# Mutating a minibinder against UDP-N-acetyl-D-mannosamine dehydrogenase

The target is UDP-N-acetyl-D-mannosamine dehydrogenase from Pseudogracilibacillus auburnensis.

Target sequence, possibly a single domain: MPTHVLKRIRDIMREHNIKDISKVGLYGLTYKENVDDTRESPTLQILERMDEHLAFGVKVFDPFVKERIVDHQFKNFEDFINEIEILVIMVGHDHIKNNMELIKDKFILDTRNICTFEGTYKL

Starting binder sequence: MSAEEREIEAIFRQARENFEVYGRSQAEETLEKLRARFSRRKFASARAKRLFLRNYRRYRRLVRRRQ

The predicted pose of the binder on its target:
Amino acid sequence: MPTHVLKRIRDIMREHNIKDISKVGLYGLTYKENVDDTRESPTLQILERMDEHLAFGVKVFDPFVKERIVDHQFKNFEDFINEIEILVIMVGHDHIKNNMELIKDKFILDTRNICTFEGTYKL
Amino acid sequence: MSAEEREIEAIFRQARENFEVYGRSQAEETLEKLRARFSRRKFASARAKRLFLRNYRRYRRLVRRRQ
Repeated sequence: MPTHVLKRIRDIMREHNIKDISKVGLYGLTYKENVDDTRESPTLQILERMDEHLAFGVKVFDPFVKERIVDHQFKNFEDFINEIEILVIMVGHDHIKNNMELIKDKFILDTRNICTFEGTYKL
Repeated sequence: MSAEEREIEAIFRQARENFEVYGRSQAEETLEKLRARFSRRKFASARAKRLFLRNYRRYRRLVRRRQ
């Protein structure tokens, strides 16, 4: 599961000639939508796997997790989205569903199948 | 080669592969983290310490090349 998401990210980077992982953002740090509970977070599992392999620099945002719990965690969504080219949606919070206009120009890996427009990547 | 020395070689092999795949900004972060690990690490042998420093300096040169 974490390995498959990472493979998809690398594939998208390669396809679009994006040569810097710092242009990749993971949206969502929680177990499920519209909560602040990070226990068993898939995103934390991915980040742990990346840390084990010395792959640092991916950016992170979650509108419900106010405490900084990982490196490169943003407090402001607009700052986060403006710093990335690849968006990986890990959690389908209502927040991102209400901000679809802000993400349409990114390369999107939609692991939750919540985007209503064409051209997103799926797992 | 000792277990410690094999570990050191594997660390820097992974770091070089990551540089090719994930780019310079993550490699700069890797440099910082490896430097911090060196300052805290108790090496079992002087040979292993020298091996780490040699690999670190080579990796740093690679990452900071102006090409």

Every structure and change in binding described here is a computational prediction, not a measurement.

1. The Q14L/Y22H mutant is predicted to perform far worse against the target than the starting design, our first reference. In the reference's first helix, Q14 rests against target H53, while Y22 lies among target R10, M13, I21 and A55 and hydrogen-bonds to R10. A smaller, more polar histidine may cover that largely nonpolar patch poorly, but the mutant cannot be placed reliably on the target, and either mutation could be responsible.

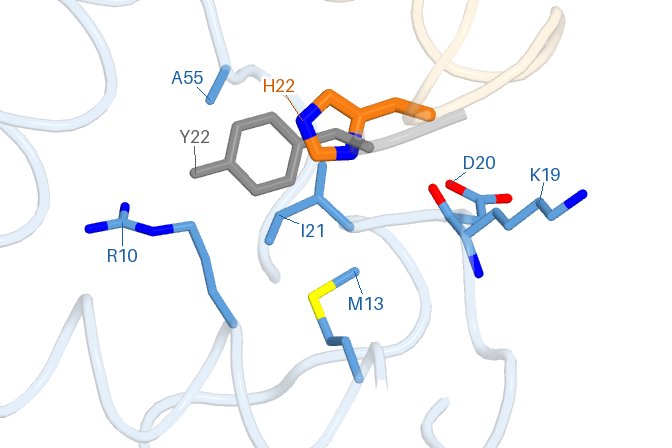
Binder Y22H beside target R10, M13, I21 and A55, with the old side chain gray, the new one orange and target residues blue. Each close-up shows one of several predicted models, with close polar atoms joined by dashes; the text counts only contacts that most of the models share.

2. Q14R with E29D greatly weakens predicted binding. Binder E29, on the second helix, touches target F56 and hydrogen-bonds to target H72, although it sits near the like charge of target D71. Aspartate keeps the charge with less reach, while arginine puts a long, positive side chain at the position facing target H53. No dependable complex emerges to show which matters, and the reference stays.

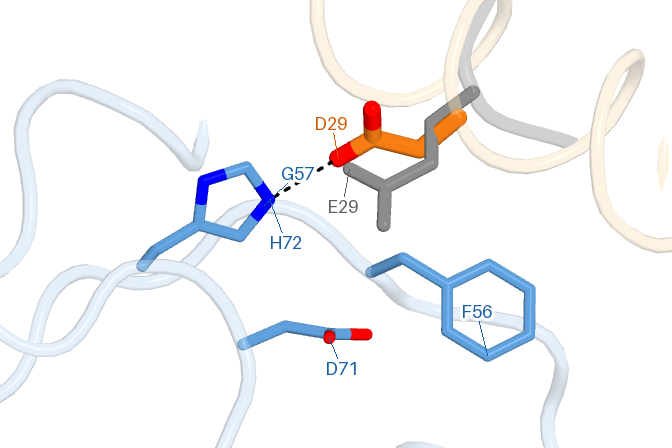
Binder E29D with target F56, G57, D71 and H72.

3. With I8V, R24L and E28L present, the binder's hold on the target is expected to tighten. Binder positions 8 and 28 have no lasting target contact before or after. At the start of the second helix, L24 gains a hydrogen bond from its backbone to target D20. Binder Q26 adds contact with target A55 and a hydrogen bond to the target L54 backbone, while binder S25 loses its bond to target S22. None of the gains uses a new side chain, so the benefit may lie in how the helix sits. This mutant becomes the reference.

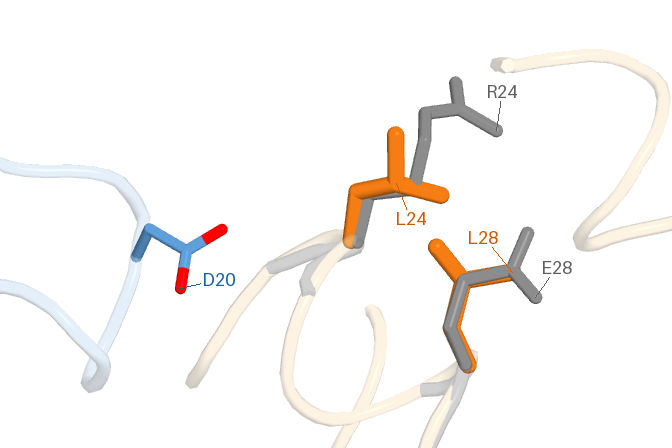
Binder R24L and E28L, shown with target D20.

4. Carrying Y22L, S25T and T30I, the binder is predicted to attach far less firmly. In the reference, binder S25 hydrogen-bonds to target D20, and binder T30 bonds to the target L54 backbone while leaning on target F56. Isoleucine has no hydroxyl for the latter bond, threonine adds bulk at 25, and leucine cannot repeat tyrosine's bond to target R10. Without a trustworthy model of the complex, these possible costs cannot be separated.

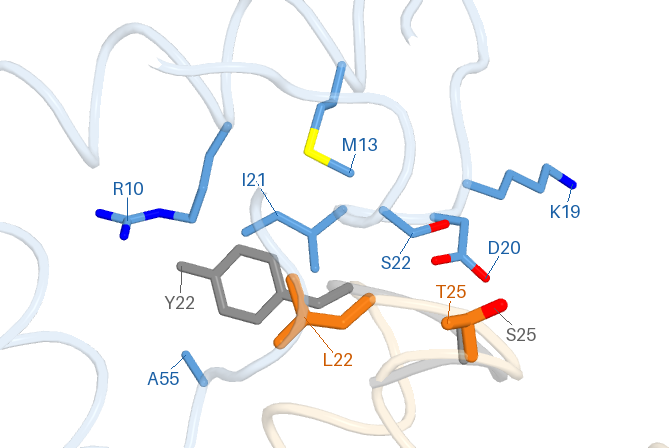
Binder Y22L and S25T overlaid on the reference pose, near target R10, M13, D20, I21 and S22.

5. The N18D/L24N/K33R form performs far worse than the reference in the prediction. Binder N18, on the first helix, hydrogen-bonds to the backbone of target H53 and L54. Binder K33, on the second, lies against target F56 and forms a salt bridge with target D71. Aspartate lacks asparagine's hydrogen-bond donor, a plausible liability when facing backbone carbonyls, but the mutant's placement is too uncertain to confirm this.

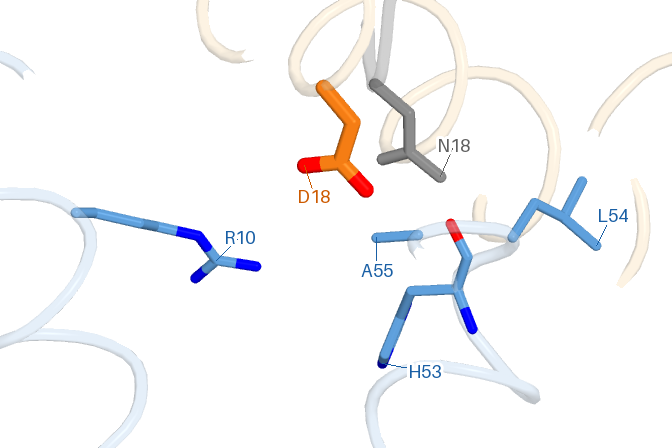
Binder N18D with target R10, H53, L54 and A55.

6. V8I with Y59L weakens computed binding. Neither binder position, in the first and third helices respectively, makes a persistent target contact in either design. The contacts do not explain the loss, and the reference keeps V8 and Y59.

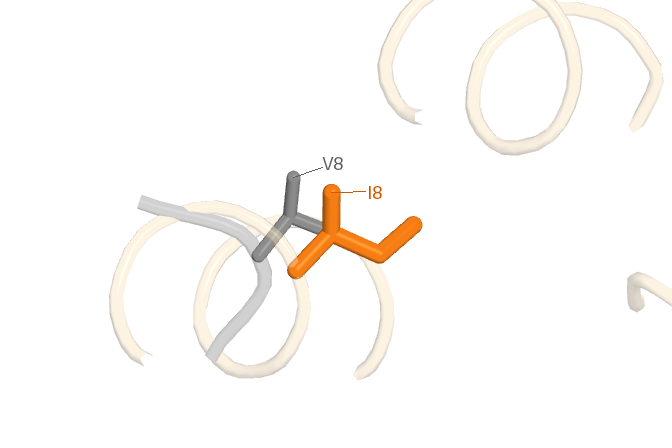
Binder V8I, with no target residue near enough to draw.

7. Once L24R, Q26A and K42F are introduced, the modelled hold loosens. Binder R24 retains the backbone bond to target D20, so that bond does not require leucine. Binder A26 still meets target A55 and F56 but gives up glutamine's contact with I21 and bond to L54. Loop position 42 stays off the interface. Elsewhere, binder S25 regains its bond to target S22, but binder N18 loses its bond to target L54 and binder K33 its salt bridge. The losses may together outweigh the gain.

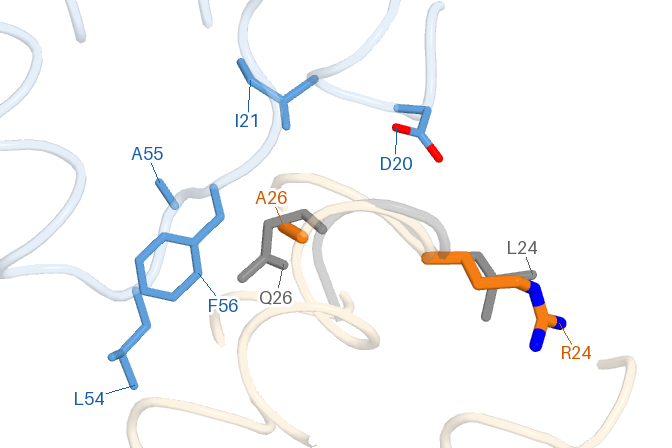
Binder Q26A and L24R with target D20, I21, L54, A55 and F56.

8. Carrying Y22L and Q26A, the binder is predicted to attach far more firmly. Binder L22 lets go of target R10 but keeps the contacts with target M13, I21 and A55, along with the backbone-to-backbone bond to I21. Binder A26 only grazes target I21, L54 and F56, and binder S25 recovers its bond to target S22. Leucine suits this nonpolar patch, and two smaller side chains may let the binder settle more comfortably. Each mutation has already appeared in a losing mutant, so their companions evidently matter, and neither earns sole credit. Both pass into the new reference.

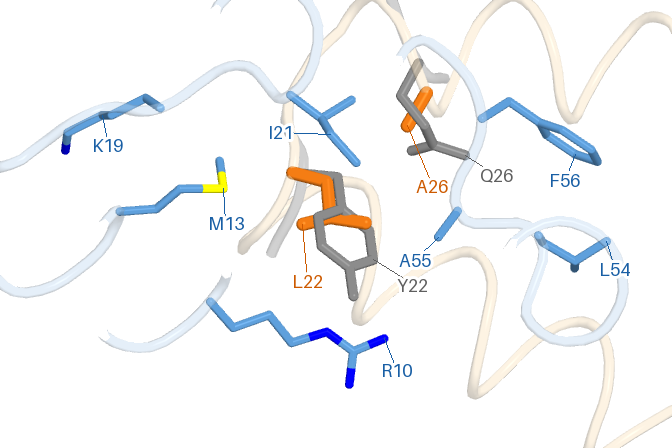
Binder Y22L and Q26A among target R10, M13, I21, L54, A55 and F56.

9. Against the target, the L24H/S25R/K33Q mutant is computed to fare far worse than the reference. The small binder S25 hydrogen-bonds to target D20 and S22, an arrangement that arginine is probably too long to reproduce. Neutral glutamine at 33 also cannot form the salt bridge to target D71. Both explanations remain tentative because no reliable bound structure is obtained.

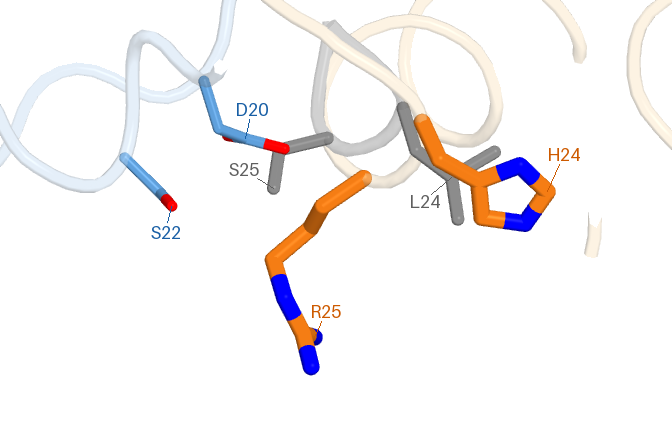
Binder S25R and L24H overlaid on the reference pose, beside target D20 and S22.

10. Together, L22Y, E32R and A48L sharply weaken predicted binding. Binder positions 32 and 48 make no sustained target contact in either form. Tyrosine at 22 restores the hydrogen bond to target R10 but loses contact with target M13. Binder A26 now presses on target F56, and binder N18 loses its bond to target L54. This suggests that the ring shifts the binder's seating, although the other mutations could act indirectly.

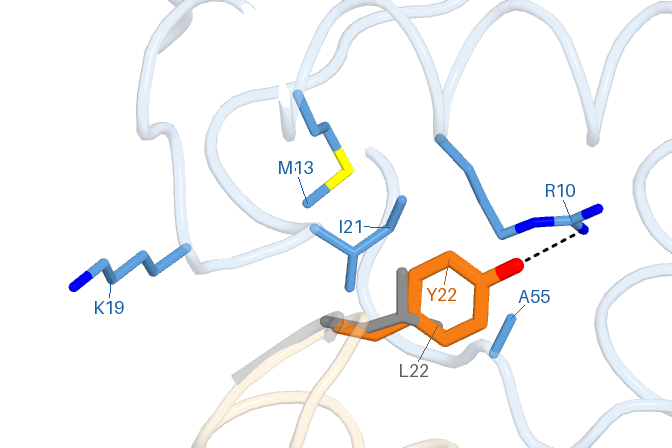
Binder L22Y with target R10, M13, K19, I21 and A55.

11. With V21A and E29N in place, the binder's grip is expected to loosen. Binder V21 rests on target R10, whereas alanine only brushes R10 and M13. Binder N29 keeps the contact with target F56 and the bond to target H72 while removing the negative charge near target D71. That looks harmless or helpful, which makes the lost packing at 21 the likelier cost, though it is not tested alone.

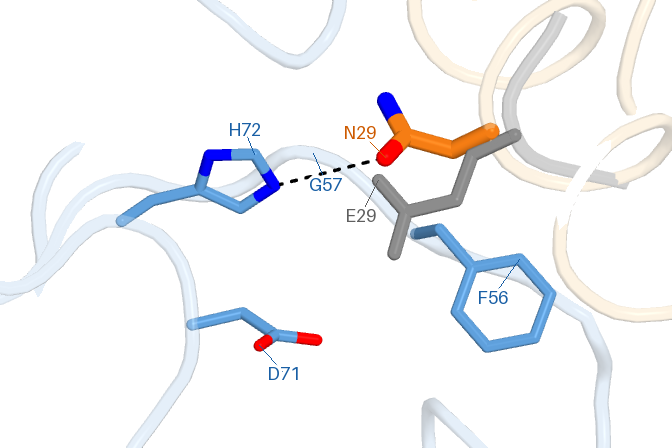
Binder E29N with target F56, G57, D71 and H72.

12. Bearing L22Q, G23K and L24P, the binder is predicted to attach much more weakly. In the reference, this turn between the first two helices uses its backbone to hydrogen-bond to target I21, K19 and D20. Glutamine brings polarity to a nonpolar patch, lysine lacks glycine's freedom to bend, and proline has no backbone NH to donate. Any of these could disrupt the turn's fit, but the mutant's own contacts cannot be assigned with confidence.

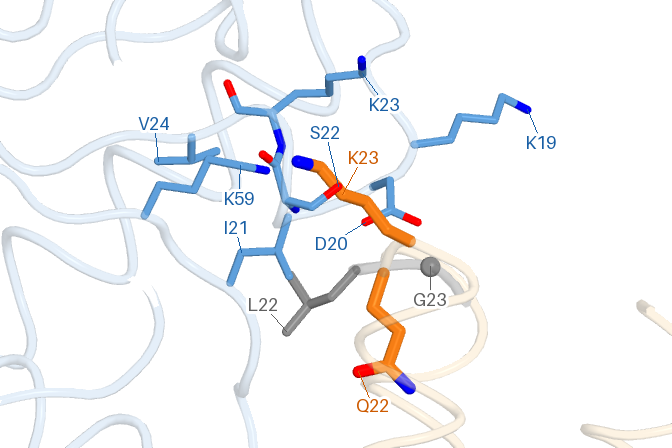
Binder L22Q and G23K overlaid on the reference pose, near target K19, D20, I21 and S22.

13. The V8I/L22Y/L24R form, which restores three starting residues, performs far worse than the reference in the model. Binder position 8 remains off the interface, and R24 keeps the backbone bond to target D20. As in mutant 10, binder Y22 gains target R10 and loses M13, while binder N18 loses its bond to target L54. Seeing this again with different companions strengthens the case against tyrosine in this background.

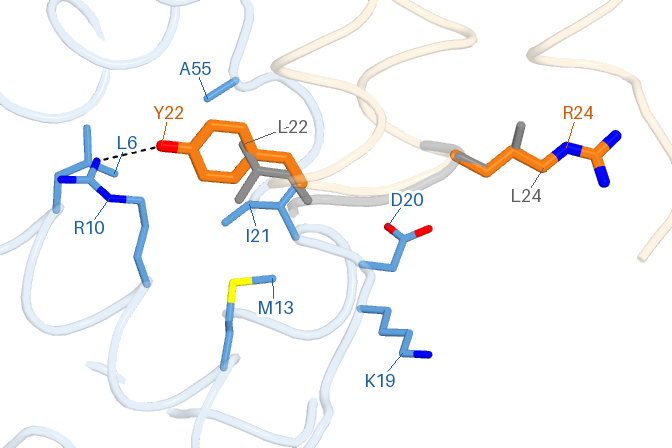
Binder L22Y and L24R with target R10, M13, D20, I21 and A55.

14. L22W with E29D greatly reduces predicted binding strength. Binder W22 keeps leucine's contacts and adds target R10, while binder D29 still meets target F56 and H72 and is no longer close to D71. Binder A26 gains packing against target F56, yet the bond from binder N18 to target L54 disappears again. It is missing whenever an aromatic residue at 22 accompanies A26, suggesting that a large ring costs more in fit than it adds in contact.

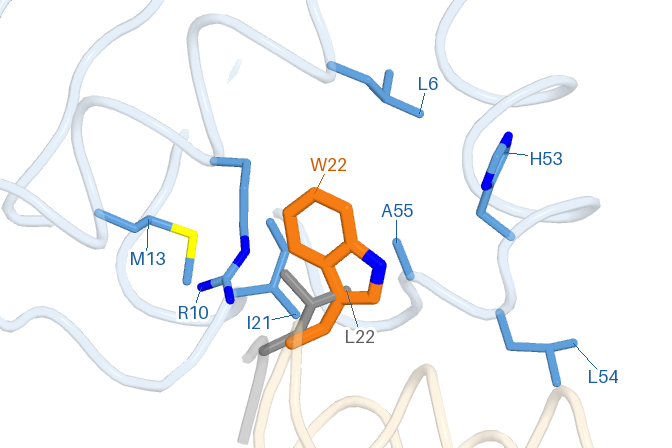
Binder L22W among target R10, M13, I21, H53, L54 and A55.

15. When L22I, E29G and K33R are present, the computed hold loosens greatly. Isoleucine branches closer to the backbone than leucine and may fit target M13, I21 and A55 less well. Glycine removes the side chain that meets target F56 and H72 and tends to destabilize helices, while arginine reshapes the partner of target D71. The prediction offers no credible binding arrangement to distinguish these effects.

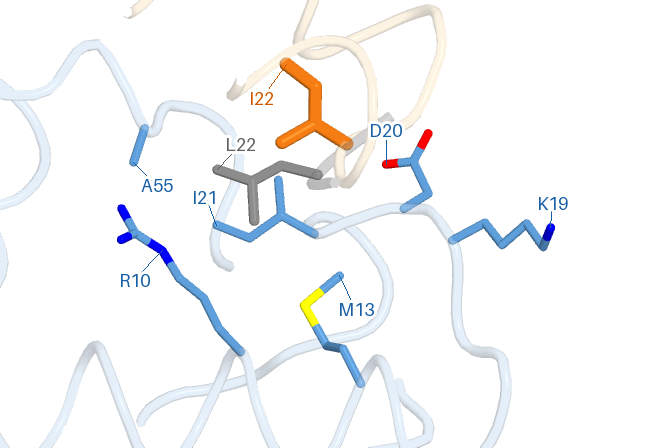
Binder L22I overlaid on the reference pose, near target R10, M13, I21 and A55.

16. Carrying N18L and L22I, the binder is expected to attach far less firmly. A leucine side chain at 18 cannot make asparagine's hydrogen bonds to the backbone of target H53 and L54. Neither mutant containing I22 settles into a reliable complex, which casts doubt on isoleucine, but both also remove a hydrogen-bonding side chain elsewhere. The reference is unchanged.

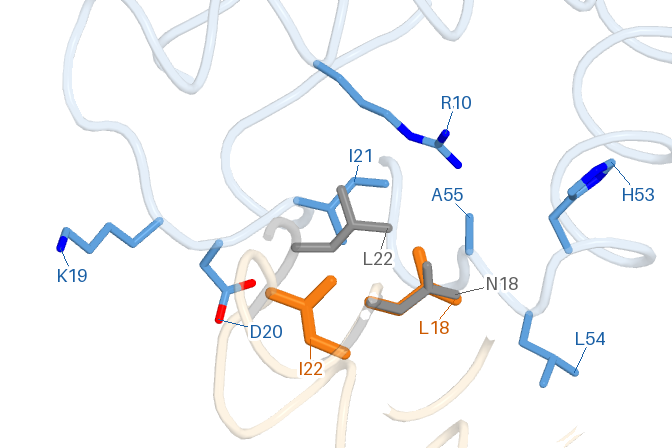
Binder L22I and N18L overlaid on the reference pose, near target R10, I21, H53, L54 and A55.

The best design overall is mutant 8, which carries I8V, Y22L, R24L, Q26A and E28L. It is predicted to bind far better than the start, and its interface is modelled with confidence.

Final binder sequence: MSAEEREVEAIFRQARENFEVLGLSAALETLEKLRARFSRRKFASARAKRLFLRNYRRYRRLVRRRQ

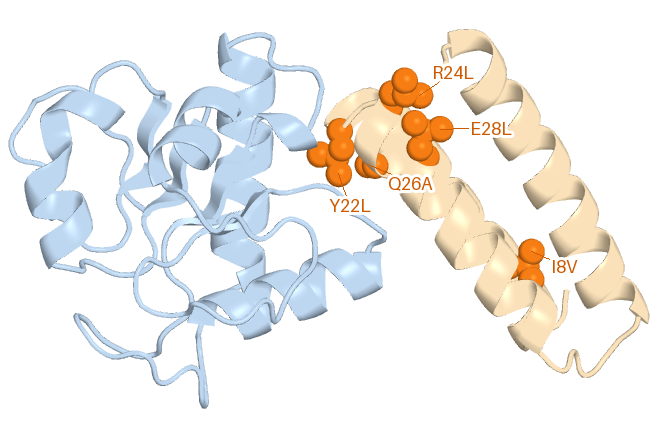
The whole final complex, with the target pale blue, the binder pale orange and side chains that differ from the start as orange spheres.

For this target, the predictions favor moderately sized nonpolar packing surrounded by hydrogen bonds. Binder position 22 does best as leucine against target M13, I21 and A55, paired with a small alanine at 26, while valine at binder 21 covers target R10. The turn from 22 to 25 should keep its backbone available to target K19, D20 and I21, with glycine at 23 and a small hydroxyl side chain at 25. Binder N18 and T30 supply polar groups for the target backbone around H53 and L54, and binder Q14 rests on H53. Binder E29, T30 and K33 gather around target F56, with E29 bonding to target H72 and the positive K33 pairing with target D71. Binder V8, L24 and L28 are favored as a group, for reasons that seem indirect.

The predictions disfavor aromatic rings at 22 alongside A26, as well as mutants that shrink 21, crowd or stiffen the turn, or remove hydrogen-bond donors at 18 and 30. Isoleucine and polar residues at 22 are also suspect. Each of these warnings comes from combined mutations, so the cost of any single one remains an inference.